Substitutions in a Nanobody Directed at a Type II Haloacid Dehalogenase

The surface of the type II haloacid dehalogenase covered by this nanobody comprised an alanine-rich helix, the loop following it, and a neighbouring helical stretch leading to a proline. All structures and binding outcomes described here were computational predictions, and none was measured experimentally.

Target sequence: MLDFDRYEWLSFDCYGTLVDWETGISTAVAATLAPHGVSRTPAEILALFADAEPRAQTAQGYREYRPVLRDVMALIGAELGIGFSESELGCLADSLPNWPIFPDAADALTTLQSRYRLAIISNVDDDLFAGSARALGVEFDAVITSQQVGAYKPDLRGFNTALERMGCDRERWLHVGESLYHDIGPANRMGIASVWVNRPDRGGGTRHTDATPDLVVSDLAELAAMMPRA

Starting binder sequence: QLQLVESGGGLVQAGGSLRLSCTASGSIDLMGWFRQGPGKEREFVAVIFWAIGNTYYVDSVKGRFTISRDNAKNTLYLQMNSLKSEDTAVYYCAAFRFTDEEALVYWGKGTRVTVSS

This is the structural model for those sequences.
């Protein structure tokens, strides 16, 4: 059981934790496929994305997320026999700033910010995150992106950079994320406490891992309810 | 079958405005506007998540076009401002219905927009 009075900083994953990337991606791709006479369900689109994204992300050394997402669309096109235009190849990155936030996210972050400093640790580019940040409606006290550090989670560079910027002891830091692989595993390796946000209607990107969260919640409203305002 | 009826097309001078509408006859998960210019492939313009109201636009229309909906009338709108000659196209409404097993896309018959210089 976590001692919520101990912490000074809460860090958050963004996509899957605060932002509904599954709805964002499935919508952008569905709209892009329709002019080609091709339709796929959200589940089918997310399966295509789940296959393509790791291949695009690891095909070369570190690259920013915008070109990675462009290559994801090219890979999806190759799988479906579609040659996408330049505009169509950009549909994921171009839509990302407008992907919907989860309905619980904004109010939960506002509540938590009354007690804690808030940070982002996210596998994204700064300009893409800026749109999501506007939708969330809080000013984060620190924003650490993969673009800033030149590495994607579960690489620890983002977490180590966050530690330096926060200037707090690890015992005063709680990390909150949707991904056992990308968030809870790194938190375990860093020796920091963690909350797994296990949303029941979302099953994207899950990989096998031995990661052990200290607390499991189903959404951010549940987390915020455990921490009454000071 | 879900039916879509577009209206609001016409001739307008560059810099002018038009408002398109599209009324759907049934339940929808997603609706959007698409267009096909002379000698071009049909392309995405804007989409709205019907339940939650989030929107997404192609870059070339951002800041000029606004997609919106009226849930009570089951009607989609596209407000087109600062029109350019390259916006000349037949504009199509599309509605998407998803189940666990099917993705169904329904197309309207289109409404012509001509932007004169």
């Amino acid at each position: 059981m976590l001692d919520f009075d101990r912490y000074e900083w809460l860090s958050f994953d963004c996509y899957g934790t605060l932002v509904d990337w599954e709805t964002g991606i499935s919508t952008a791709v569905a709209a892009t496929l329709a002019p080609h006479g091709v339709s796929r369900t959200p589940a089918e689109i997310l399966a295509l994305f789940a296959d393509a994204e790791p291949r695009a992300q690891t095909a070369q050394g570190y690259r920013e997320y915008r070109p990675v997402l462009r290559d994801v669309m090219a890979l999806i096109g190759a799988e479906l026999g579609i040659g996408f235009s330049e505009s169509e190849l950009g549909c994921l990155a171009d839509s990302l700033p407008n992907w919907p936030i989860f309905p619980d996210a904004a109010d939960a972050l506002t509540t938590l910010q009354s007690r804690y400093r808030l940070a982002i640790i996210s596998n994204v580019d700064d300009d893409l995150f800026a749109g999501s940040a506007r939708a969330l409606g809080v000013e984060f006290d620190a924003v650490i992106t993969s673009q800033q550090v030149g590495a994607y989670k579960p690489d620890l560079r983002g977490f180590n950079t966050a530690l330096e910027r926060m200037g707090c002891d690890r015992e005063r830091w709680l990390h909150v994320g949707e991904s056992l692989y990308h968030d809870i595993g790194p938190a375990n390796r860093m020796g920091i406490a963690s909350v797994w946000v296990n949303r029941p209607d979302r099953g994207g990107g899950t990989r096998h891992t031995d990661a052990t969260p200290d607390l499991v919640v189903s959404d951010l409203a549940e987390l915020a309810a455990m921490m009454p305002r000071a | 079958q879900l039916q879509l009826v577009e209206s609001g097309g016409g001739l307008v001078q560059a810099g002018g405005s038009l408002r398109l509408s599209c009324t759907a006859s049934g339940s929808i998960d997603l609706m959007g506007w698409f267009r096909q210019g002379p000698g071009k492939e049909r392309e995405f313009v804007a989409v709205i998540f019907w339940a939650i109201g989030n929107t997404y636009y192609v870059d070339s229309v951002k800041g000029r076009f606004t997609i919106s909906r009226d849930n009570a009338k089951n009607t989609l709108y596209l407000q087109m401002n600062s029109l350019k000659s390259e916006d000349t196209a037949v504009y199509y409404c599309a509605a998407f219905r998803f189940t666990d097993e099917e993705a169904l896309v329904y197309w309207g018959k289109g409404t012509r927009v001509t932007v004169s210089s």

Initially, binder Phe34, Phe44, Phe96 and Trp107 lay over the patch formed by target Ala30, Ala31 and Ala34. Binder Ala103 met the loop at target Ser39, while binder Ile52 and Asn54 rested against target Pro100. Each candidate was made from, and compared with, the working design, the best obtained up to that point.

1. With Ile52→Leu + Asn54→Ser, predicted binding was essentially unaffected. Leucine rested against target Pro100 as its isomer had, whereas the shorter serine only grazed target Asn98 and Pro100. The asparagine's packing therefore seemed dispensable. The starting sequence remained the working design.

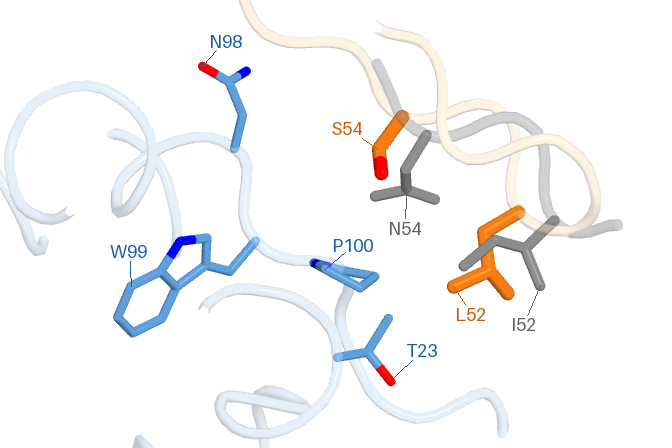
Asn54→Ser and Ile52→Leu are shown near target Thr23, Asn98, Trp99 and Pro100, with old side chains gray, new ones orange and target residues blue. Throughout, dashed lines are the polar contacts of just the one model drawn; a bond that most other predictions lack is treated as absent in the text.

2. Regarding Leu30→Tyr + Tyr56→Arg + Glu101→Arg, the candidate was predicted to bind far more loosely. Previously, Leu30 had touched target Thr27, Tyr56 had lain against target Asp94 and Ser95, and Glu101 had skimmed target Thr41. The altered binder could not be placed reliably, so no new contacts were available to explain the loss, and it was set aside.

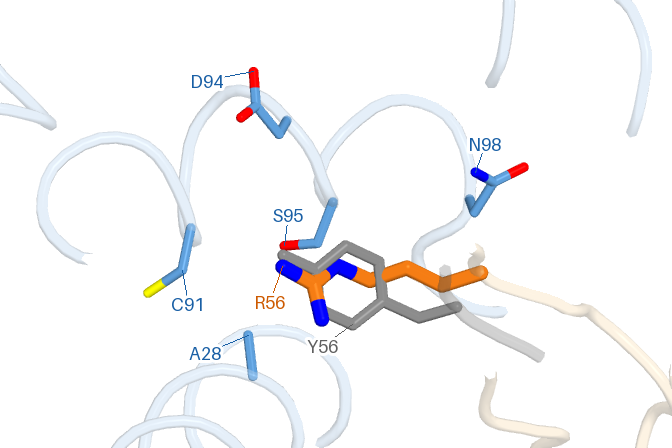
Tyr56→Arg is shown beside target Ala28, Cys91, Asp94 and Ser95.

3. When Leu30→Met + Ile52→Leu was put into the binder, predicted affinity rose. Both positions kept their partners, target Thr27 and Pro100 respectively, while binder Phe96 lost contact with target Ala30. Flexible, unbranched methionine may have fitted the helix more comfortably, but the contacts did not account for the gain. Both substitutions were carried forward.

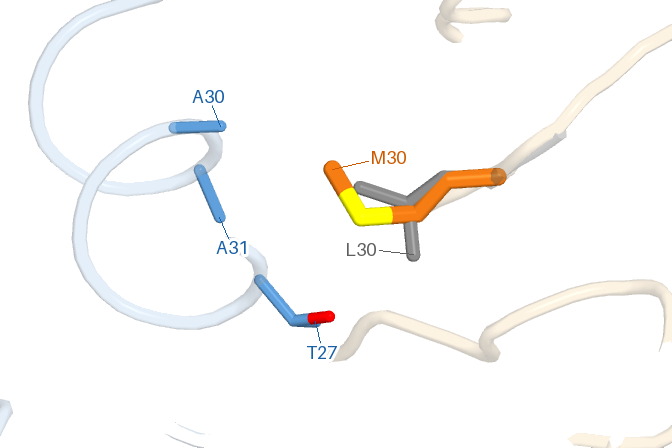
Leu30→Met is shown with target Thr27, Ala30 and Ala31.

4. In the case of Ile28→Val + Asn54→Trp + Leu104→Arg, modelled binding improved. Asn54 had packed only against target Pro100, but the broad indole of tryptophan also reached target Gly24, Thr27, Ser95, Asn98 and Trp99, and the residue hydrogen-bonded to the backbone of Asn98. Binder Tyr56 gained target Ala28, and binder Phe96 regained target Ala30. Positions 28 and 104 made no lasting contact before or after, leaving tryptophan a plausible but unproven cause. All three substitutions entered the working design.

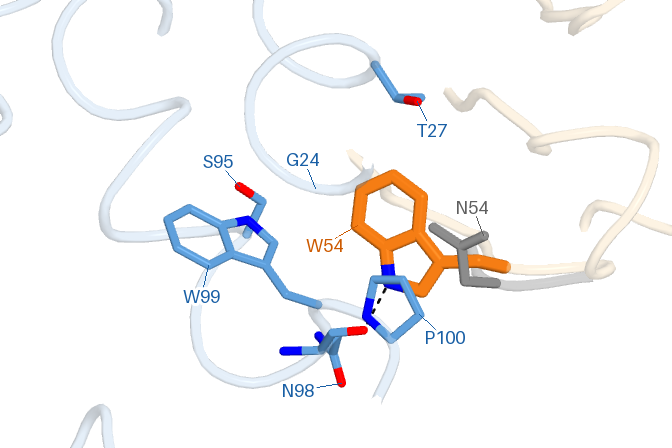
Asn54→Trp is shown among target Gly24, Thr27, Ser95, Asn98, Trp99 and Pro100.

5. As for Phe96→Met + Val105→Leu, the candidate was expected to bind much more loosely. Phe96 had spanned target Ala30, Ala31 and Ala34, whereas methionine reached only Ala30. Leucine kept valine's contact with target Ala34, but binder Val47 and Leu52 parted from target Thr27 and Pro100, respectively. A flat ring probably covered these small alanines better than a slender chain did. Neither substitution was kept.

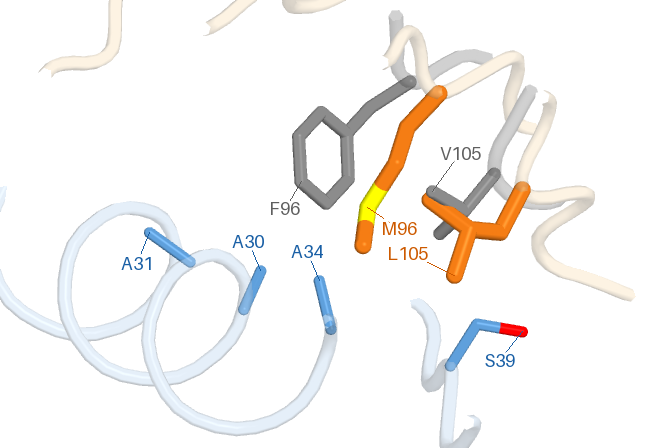
Phe96→Met and Val105→Leu are shown with target Ala30, Ala31, Ala34 and Ser39.

6. When Phe98→Ile + Glu101→Gly + Val105→Phe was introduced, computed affinity fell steeply. Phe98 had rested on target Thr41 and Pro42, Glu101 had brushed that threonine, and Val105 had met target Ala34. No dependable arrangement emerged for the candidate, so crowding by the new ring or loosening of the binder loop by glycine remained conjecture. The working design stood.

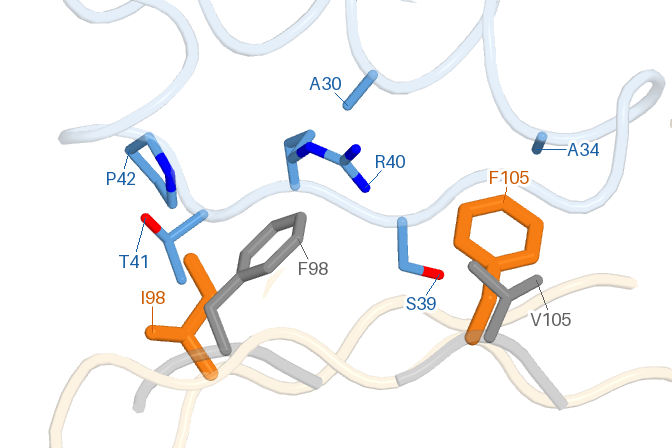
Phe98→Ile and Val105→Phe are shown near target Ala34, Ser39, Thr41 and Pro42.

7. With Phe49→Asp + Phe98→Tyr, predicted binding was about the same. Tyrosine preserved the aromatic packing against target Thr41 and Pro42. Aspartate exchanged the old ring's contact with target Thr23 for glancing approaches to it and target Thr27. Binder Met30, Leu52 and Phe96 also lost target Ala30, Pro100 and Ala31, respectively, without evident cost. Position 49 apparently did not require phenylalanine, although the pair was not adopted.

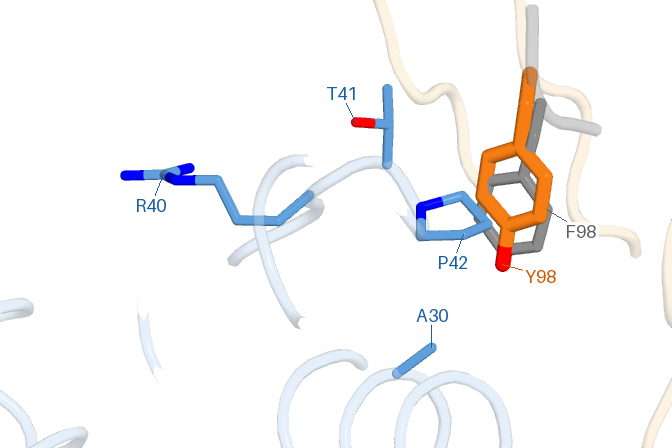
Phe98→Tyr is shown beside target Ala30, Arg40, Thr41 and Pro42.

8. Regarding Leu52→Ser + Phe96→Trp + Ala103→Leu, the candidate was predicted to hold the target far more loosely. Leu52 had touched target Pro100, and Phe96 the helical alanines. Ala103 had nestled against target Ser39, Arg40 and Thr41, forming a backbone hydrogen bond to the serine. Larger residues at 96 and 103 may have overfilled these close fits, but no trustworthy placement was obtained to confirm this. The candidate was discarded.

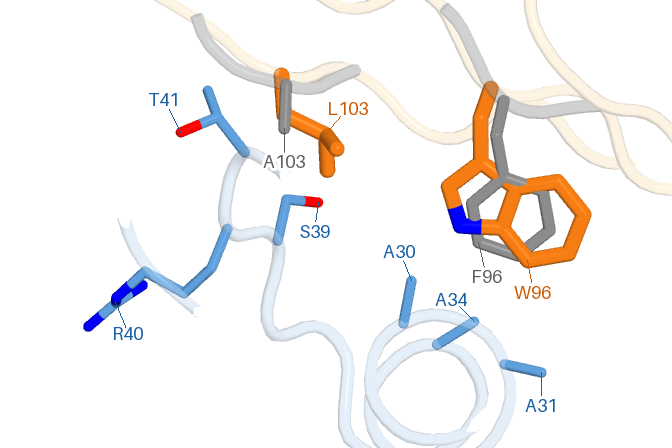
Ala103→Leu and Phe96→Trp are shown with target Ala30, Ala31, Ala34, Ser39, Arg40 and Thr41.

9. When the binder received Tyr56→Trp + Phe96→Arg + Glu101→Asp, expected affinity dropped sharply. Tyr56 had contacted target Ala28, Cys91, Asp94 and Ser95, while Glu101 had been marginal. Arginine in place of Phe96 would bring a charge onto the target's nonpolar alanines, a plausible penalty, although the new complex was too uncertain to interpret. Nothing was carried forward.

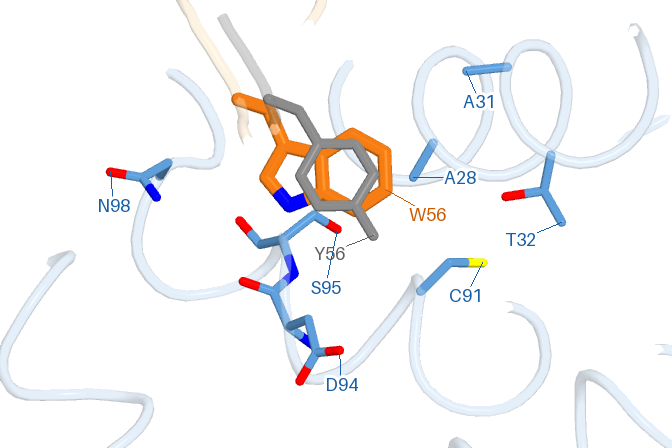
Tyr56→Trp is shown near target Ala28, Cys91, Asp94 and Ser95.

10. In the case of Glu102→Leu + Ala103→Thr, modelled binding suffered greatly. Position 102 scarcely reached target Thr41 in either form. Threonine retained the backbone hydrogen bond to target Ser39 and added a bond to the backbone of target Arg40, yet lost alanine's packing against Arg40 and Thr41. Binder Met30 lost target Ala30, and binder Val47 lost target Thr27 and Ala31, suggesting that the branched side chain disturbed the seating on the helix. The pair was rejected.

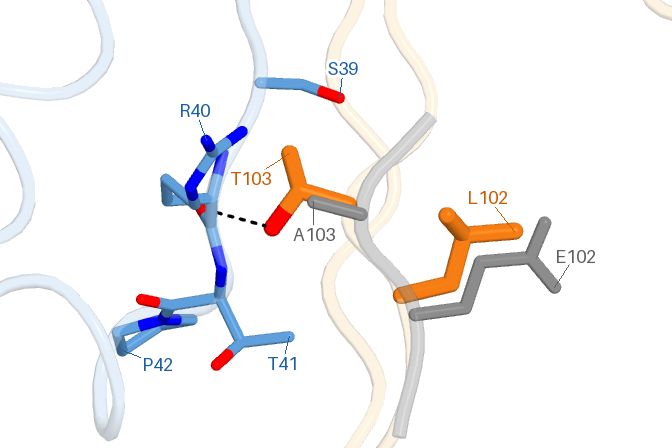
Ala103→Thr and Glu102→Leu are shown along target Ser39, Arg40, Thr41 and Pro42.

11. As for Val28→Ile + Leu52→Ile + Ala103→Gly, the candidate was computed to bind much more weakly. The binder shifted, positions 52 and 103 lost stable contact, and position 28 still had none. Binder Met30 and Val47 also gave up helix contacts. Because both isoleucines had been present at the start, suspicion fell on glycine, whose flexibility and missing methyl group may have released the target's Ser39 loop. The working design was unchanged.

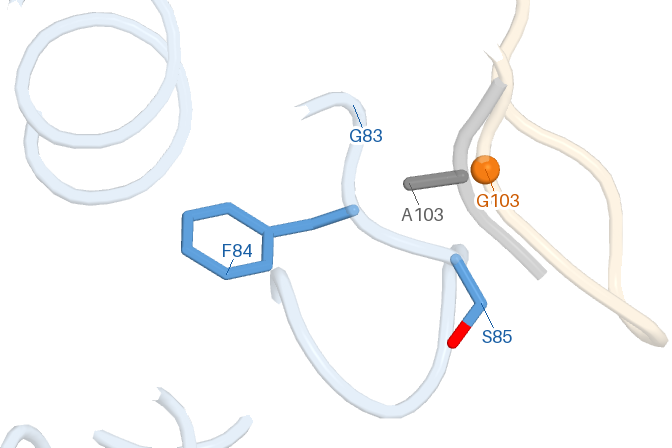
Ala103→Gly is shown with target Gly83, Phe84 and Ser85, the earlier binder being superimposed on the new placement.

12. When Phe49→His + Trp54→Ser was put into the binder, predicted affinity increased. Histidine kept the contact with target Thr23, which binder Leu52 now also reached. Serine retained only target Pro100, relinquishing tryptophan's wider packing and hydrogen bond, so the contacts offered little explanation. A more polar ring may have suited the threonine, but neither substitution was tested alone. The candidate became the working design.

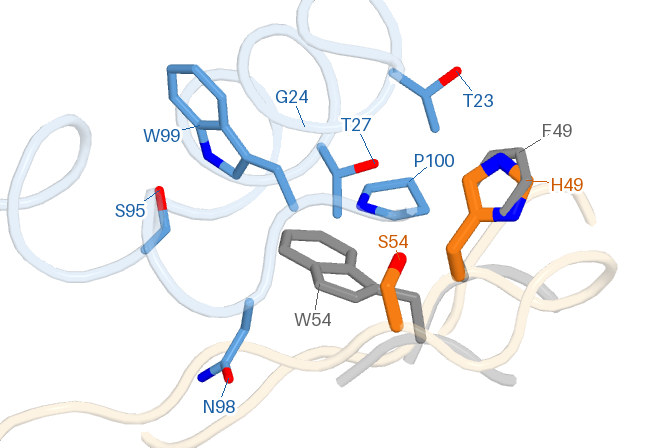
Trp54→Ser and Phe49→His are shown among target Thr23, Thr27, Asn98 and Pro100.

13. With Val47→Ile + Tyr56→Val + Val105→Gln, predicted binding deteriorated severely. Isoleucine preserved contact with target Thr27 and Ala31, but Val56 kept only target Ser95 of tyrosine's partners. Glutamine still met target Ala34 and added hydrogen bonds to target Ser39 and the Val38 backbone. Binder Asp59 closed on target Asp94, pairing like charges, while binder Met30, Leu52 and Phe96 shed contacts. The new bonds apparently could not offset these changes, and the candidate was dropped.

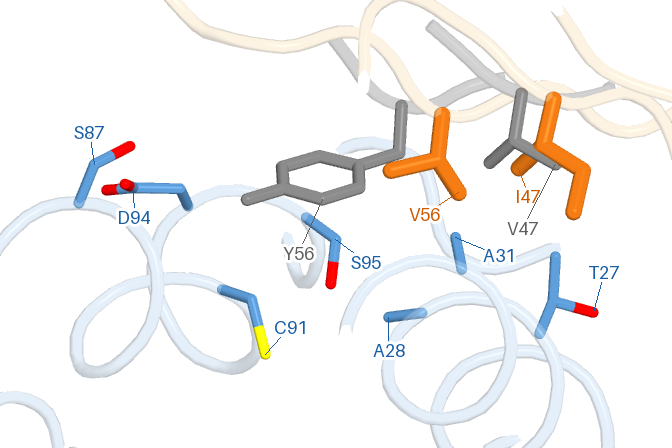
Tyr56→Val and Val47→Ile are shown with target Thr27, Ala28, Ala31, Cys91, Asp94 and Ser95.

14. Regarding Leu52→Met + Tyr56→Leu, the candidate was expected to bind more loosely. Methionine kept target Pro100 but lost Thr23, and leucine kept target Ala28 and Ser95 but lost Cys91 and Asp94. Binder Val47 also left target Thr27. Leucine seemed to replace only part of the aromatic ring's reach, and neither substitution was retained.

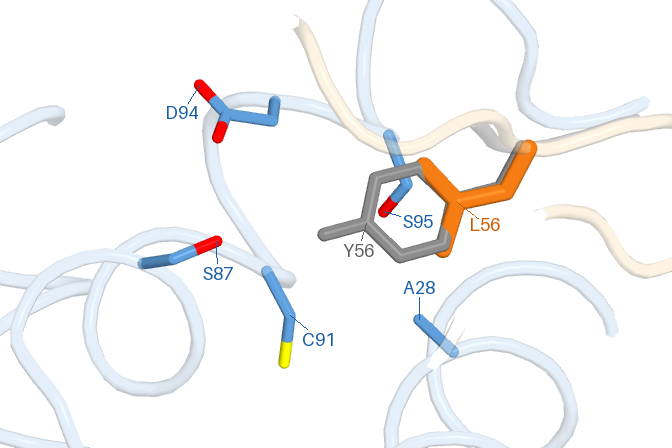
Tyr56→Leu is shown beside target Ala28, Cys91, Asp94 and Ser95.

15. When Met30→Leu + Ala51→Glu + Asp100→Glu was introduced, computed affinity held roughly steady. Methionine had covered target Thr27, Ala30 and Ala31, whereas leucine met only Thr27, and binder Val105 lost target Ala34. Binder position 51 remained without stable contact, and binder position 100 still only skirted target Thr41. Methionine's extra reach thus appeared inessential here. The working design was kept.

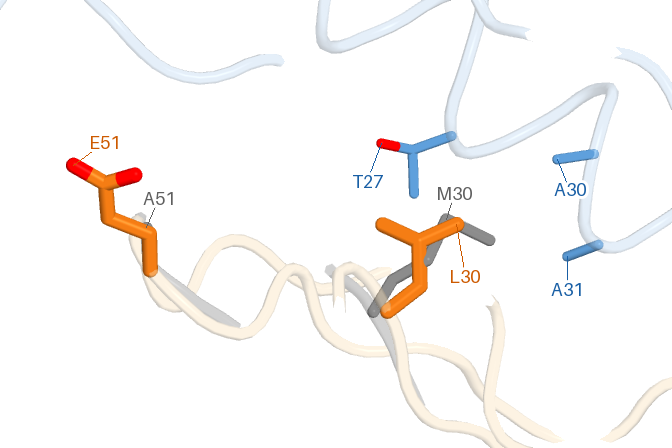
Met30→Leu and Ala51→Glu are shown with target Thr27, Ala30 and Ala31.

The best design overall was candidate 12, which differed from the start by Ile28→Val + Leu30→Met + Phe49→His + Ile52→Leu + Asn54→Ser + Leu104→Arg. It was predicted to bind far better than the starting nanobody, through a confidently modelled interface.

Final binder sequence: QLQLVESGGGLVQAGGSLRLSCTASGSVDMMGWFRQGPGKEREFVAVIHWALGSTYYVDSVKGRFTISRDNAKNTLYLQMNSLKSEDTAVYYCAAFRFTDEEARVYWGKGTRVTVSS

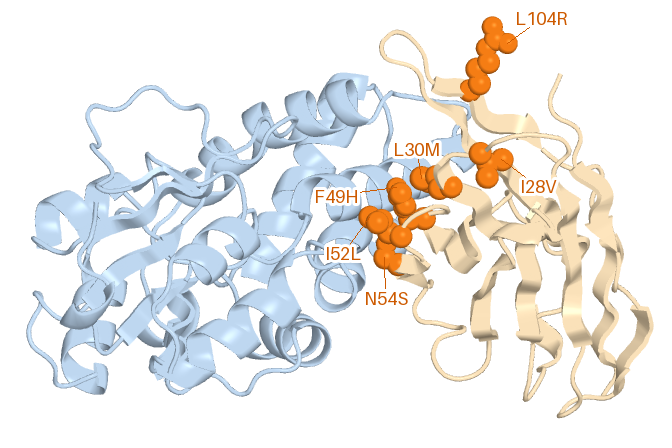
The whole final complex is shown with the target pale blue, the binder pale orange and side chains differing from the start as orange spheres.

Against this target, the predictions favoured a nonpolar, largely aromatic cover for the helical alanines, supplied by binder Phe34, Phe44, Val47, Phe96, Val105 and Trp107. They also favoured tyrosine at binder position 56, bridging target Ala28 and the stretch from Cys91 to Ser95, and a compact alanine at 103, with its backbone bonded to target Ser39. Other binder positions were more permissive, accepting methionine or leucine at 30, histidine or even aspartate at 49, and phenylalanine or tyrosine at 98. Leucine at 52 and a small serine at 54 sufficed beside target Pro100.

The predictions argued against replacing binder Tyr56, Phe96, Ala103 or Val105, since every candidate that did so fared worse, although always with other substitutions present. They likewise discouraged trading close packing on the helix for additional hydrogen bonds.